The starting design is a nanobody modelled against a plasmid stabilization protein from Flavobacterium sp. Its CDR2 loop lies across the target's helices, CDR1 meets the first helix, and CDR3 rests along the opening strand.

Target: MEIIFMNSYLRALKKIKNADLILDLNKAIENVENAVTFSEILNVKKLSGFSNCYRIKVNNYRIGLVLDNNVITFVQFEHRKDIYKKFP

Starting nanobody: QVQLQESGGGLVQAGGSLRLSCAASGITDDLPVFAWYRQTPGKQRERIAIILPEEFTSYVDSVKGRFTISRDDAKNTMYLQMNSLIPEDTAVYYCNLQQEEGGEIEHFWGRGTQVTVSS

Numbering is sequential along each chain, with no antibody scheme. Nanobody V33 and L52 meet target F5 and L10, while nanobody F56 covers target L13, I22 and L25. Every structure and binding change here is computed, not measured. Each variant edits the incumbent, the best nanobody so far.

Problem: Imagine a variant that differs from the start only by L31P. How would its affinity compare?

Solution: Predicted affinity is lower. In CDR1, leucine rests against target N7, L10 and K14, whereas proline keeps no consistent contact. Nanobody D29 also loses its hydrogen bond to target N7. Proline's short ring probably lacks the reach and may distort the loop.

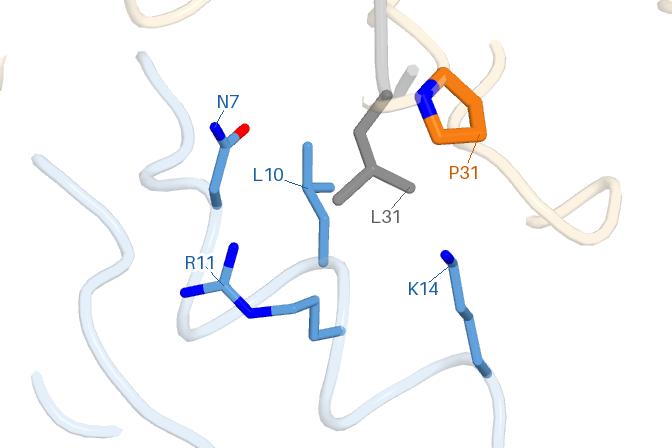
L31P beside target N7, L10, R11 and K14, with the old side chain gray, the new one orange and target residues blue. These views use one predicted model apiece and draw its polar contacts as dashes; the text follows the consensus of the predictions, so the two can differ.

Problem: With L52P+S58G, is binding tightened or loosened?

Solution: Greatly loosened, the model predicts. Both edits are in CDR2. Proline keeps leucine's contact with target F5 but loses L10. Glycine gives up serine's hydrogen bond to target E33 and its packing against E30. Either edit could be responsible.

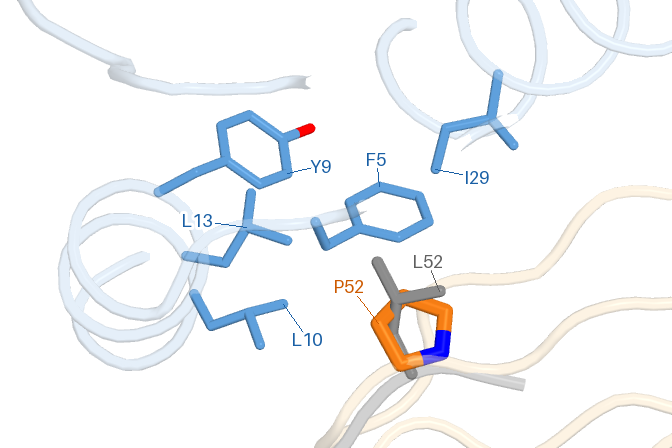
L52P among target F5, Y9, L10, L13 and I29.

Problem: Does the I105V variant enhance binding?

Solution: No, predicted binding is about the same. The shorter CDR3 side chain keeps target I4 and lets go of M6, a contact that seems dispensable.

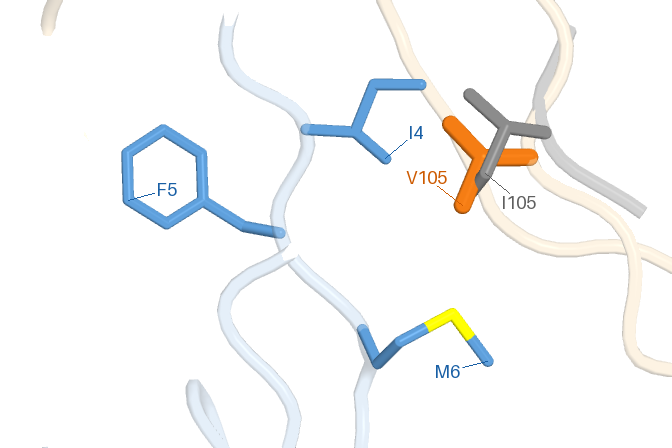
I105V beside target I4, F5 and M6.

Problem: Suppose the only edit is L52S. How would affinity compare?

Solution: It is predicted to be far lower. Leucine sits against target F5 and L10, but with serine the model cannot place the nanobody reliably. A small polar group is probably a poor substitute for leucine's fit on this greasy patch.

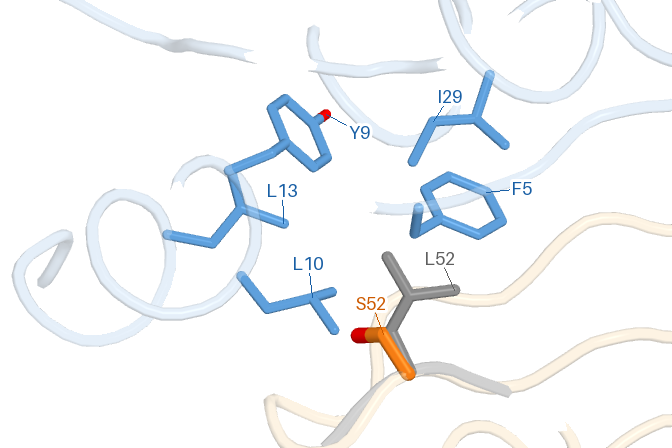
L52S, laid onto the incumbent's pose, among target F5, Y9, L10, L13 and I29.

Problem: Does I50V tighten or loosen binding?

Solution: Seemingly neither, in the prediction. This CDR2 isoleucine contacts target I3, F5 and E33, while valine merely grazes the last two. Close packing here appears to add little.

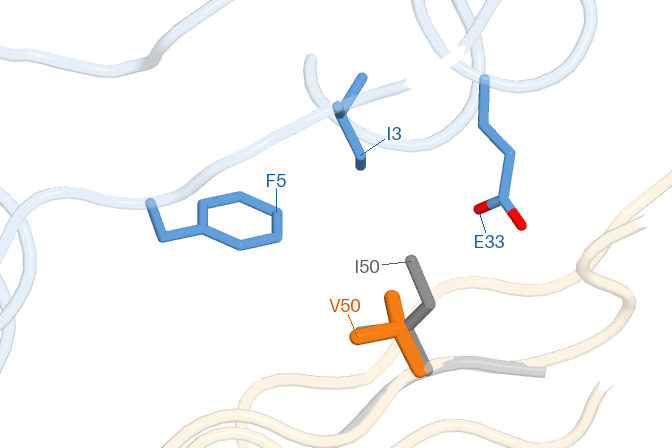
I50V beside target I3, F5 and E33.

Problem: Does the L52V variant enhance binding?

Solution: No, it reduces predicted binding. Valine still meets target F5 and L10, but nanobody T57 loses its backbone hydrogen bond to target N26, and nanobody S58 comes away from target E30. The different shape may shift how CDR2 sits.

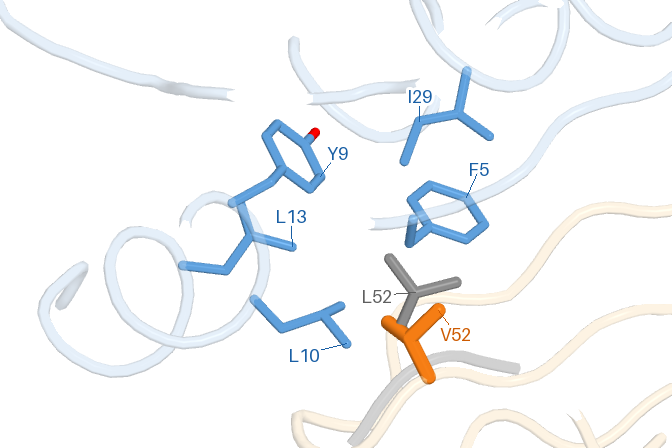
L52V among target F5, Y9, L10, L13 and I29.

Problem: Imagine changing only S58T. How would affinity compare?

Solution: Predicted affinity is higher, and this variant becomes the incumbent. Threonine keeps serine's contact with target E30 and hydrogen bond to E33, and also reaches I29. Nanobody Y59 gains a backbone hydrogen bond to target E30. The added methyl may help the loop settle against this helix.

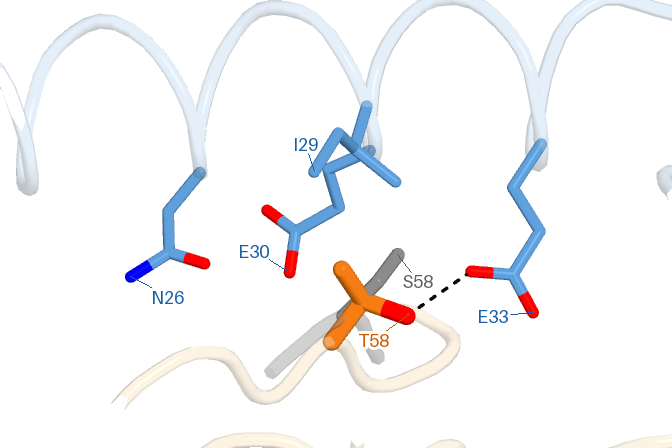
S58T beside target N26, I29, E30 and E33.

Problem: With T58G+H107Q, is binding tightened or loosened?

Solution: Tightened, by the look of the prediction, so both edits carry forward. Glycine only brushes target I29, E30 and E33, surrendering threonine's packing and hydrogen bond. In CDR3, position 107 trades a faint contact with target I4 for one with E2.

Elsewhere, framework Y37 gains a hydrogen bond to target E2, and framework R47 gains a salt bridge to it and contact with target I3. Nanobody L31 loses target R11 and K14. The nanobody may have shifted toward the strand, but neither edit can be credited alone.

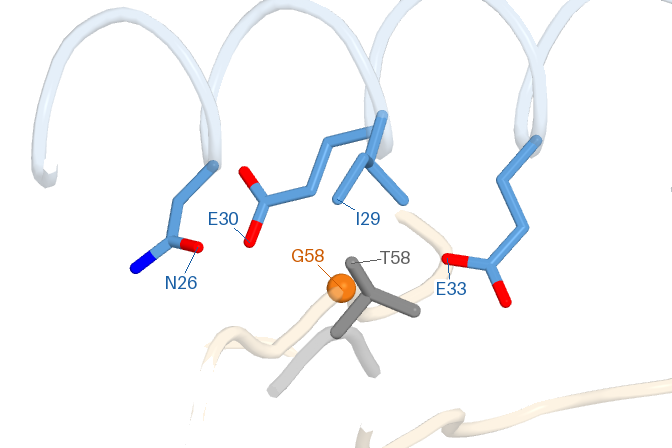
T58G beside target N26, I29, E30 and E33.

Problem: Does the L52I variant enhance binding?

Solution: No, predicted binding falls sharply. Isoleucine keeps target F5 and L10 and adds L13, while nanobody L31 regains target K14. These contacts do not explain the drop. Isoleucine branches closer to the backbone than leucine, which may suit the site poorly.

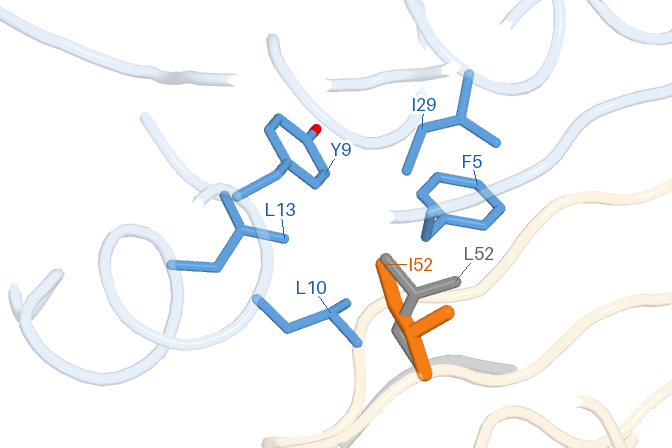
L52I among target F5, Y9, L10, L13 and I29.

Problem: Picture the incumbent with just Q98V. How would affinity compare?

Solution: It is expected to be much lower. This CDR3 glutamine lies against target I4 and hydrogen bonds to the backbone of target F5. Valine holds neither contact, and nanobody Y59 loses a backbone bond to target E33. The strand's edge probably needs a long, polar partner such as glutamine's amide.

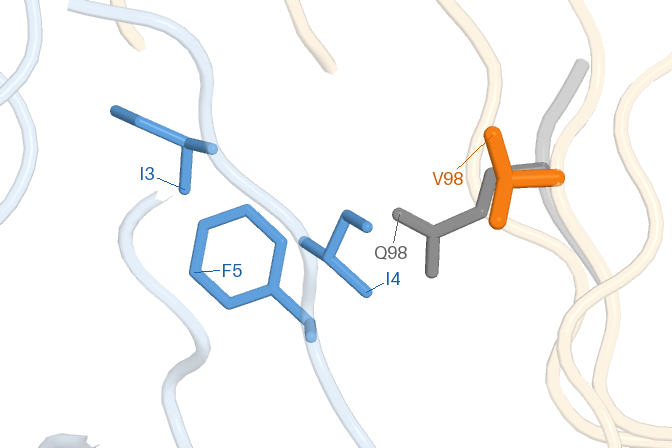
Q98V beside target I3, I4 and F5.

Problem: On this incumbent, does I105V tighten or loosen binding?

Solution: Neither, as modelled. Valine again keeps target I4 and drops M6. Nanobody L31 picks up target K14 and nanobody Y59 loses its backbone bond to target E33, with little net effect.

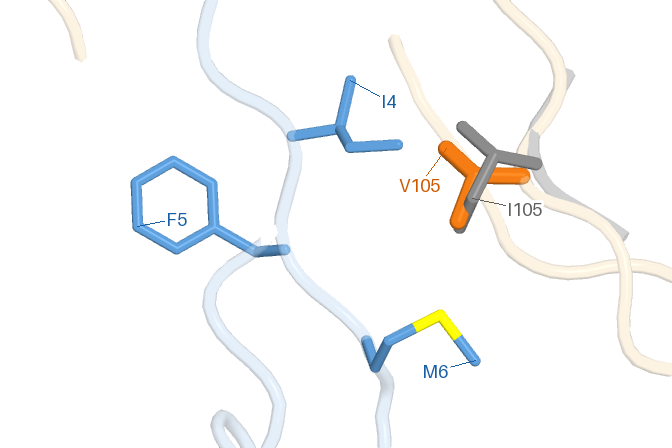
I105V beside target I4, F5 and M6.

Problem: Does the L52T variant enhance binding?

Solution: No, it greatly reduces predicted binding. Threonine still touches target F5 and L10, but nanobody Y59 loses backbone bonds to target E30 and E33. New contacts, from nanobody R47 to target E2 and nanobody E54 to target L13, do not compensate. Leucine's particular shape again appears to matter.

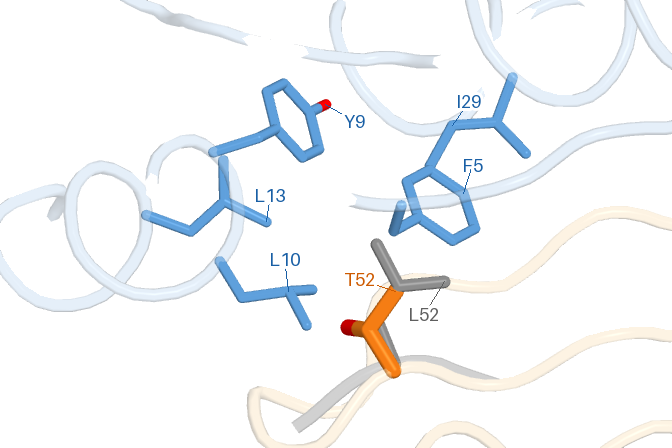
L52T among target F5, Y9, L10, L13 and I29.

Problem: Suppose the incumbent differs only by P53L. How would affinity compare?

Solution: Predicted affinity is higher, making this the new incumbent. In CDR2, proline touches target L10, while leucine reaches L13 and K14. Nanobody E54 gives up target K14, and nanobody E55 gains contact with target I22 and a backbone hydrogen bond to N26. A longer nonpolar side chain and a freer backbone may fit the loop better to the helices.

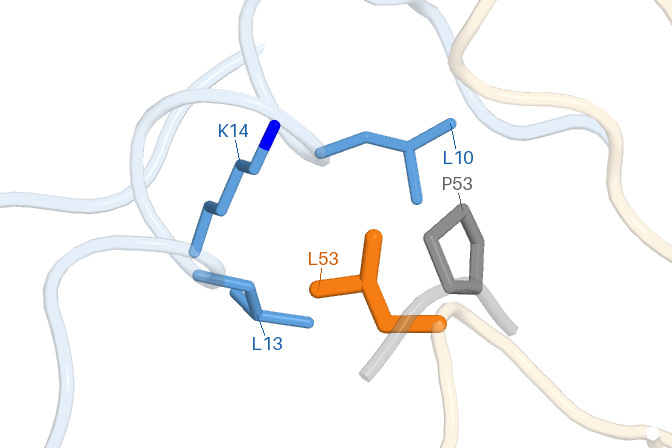
P53L beside target L10, L13 and K14.

Problem: With L31M, is binding tightened or loosened?

Solution: Seemingly neither, going by the prediction. Methionine preserves leucine's contacts with target N7 and L10 and adds R11. Either long nonpolar side chain appears to serve, and the incumbent stays.

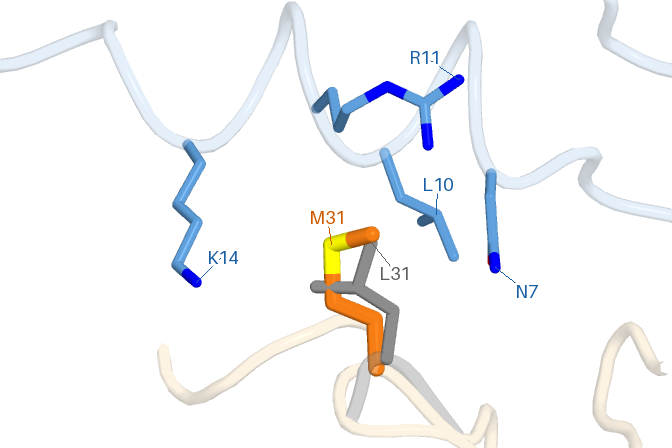
L31M beside target N7, L10, R11 and K14.

Problem: Does the Y59I variant enhance binding?

Solution: No, predicted binding is essentially unaltered. This CDR2 tyrosine makes backbone hydrogen bonds with target E30, E33 and N34, and isoleucine retains only the one to E33. The ring and the other bonds seem expendable here.

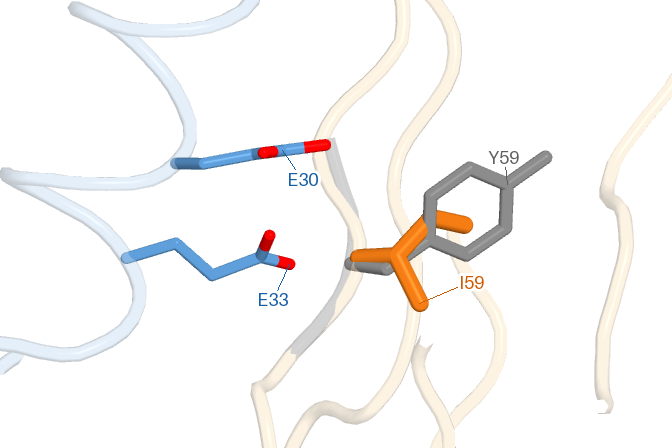
Y59I beside target E30 and E33.

Problem: Imagine a variant with I50Y+Q98E. How would its affinity compare?

Solution: Predicted affinity is far lower. Tyrosine trades isoleucine's contact with target F5 for I29 and E33. Glutamate loses glutamine's hold on target I4 and F5, perhaps because it cannot donate a hydrogen bond. Nanobody V33, R47 and Y59 lose contacts with target L10, M1 and E33, respectively, though nanobody E100 gains target M6. The two edits' effects cannot be separated.

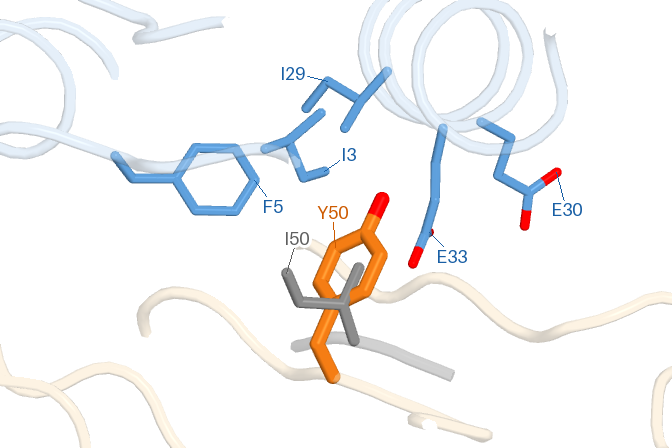
I50Y beside target I3, F5, I29, E30 and E33.

The best design overall is the start plus P53L+S58G+H107Q, with position 58 passing through threonine. It is predicted to bind far better than the start, with a confidently modelled interface.

Final nanobody: QVQLQESGGGLVQAGGSLRLSCAASGITDDLPVFAWYRQTPGKQRERIAIILLEEFTGYVDSVKGRFTISRDDAKNTMYLQMNSLIPEDTAVYYCNLQQEEGGEIEQFWGRGTQVTVSS

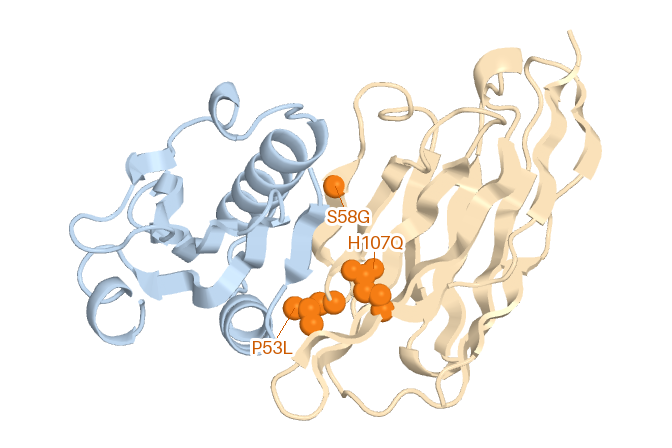
The whole final complex, with the target pale blue, the nanobody pale orange and side chains that differ from the start as orange spheres.

For this target, the predictions favor leucine at nanobody position 52, against target F5 and L10, and glutamine at 98, bonding to the target strand's backbone. They also favor leucine at 53, reaching target L13 and K14, and leucine or methionine at 31. Glycine at 58 with glutamine at 107 is favored as a pair. Nanobody F56 covers a hydrophobic patch, and R47 and K64 pair with target E33 and E30, though none of the three was varied.

Valine is tolerated at nanobody positions 50 and 105, as is isoleucine at 59. The predictions argue against proline at 31, valine at 98, the I50Y+Q98E pair, and every replacement tried at 52, even ones as similar to leucine as isoleucine.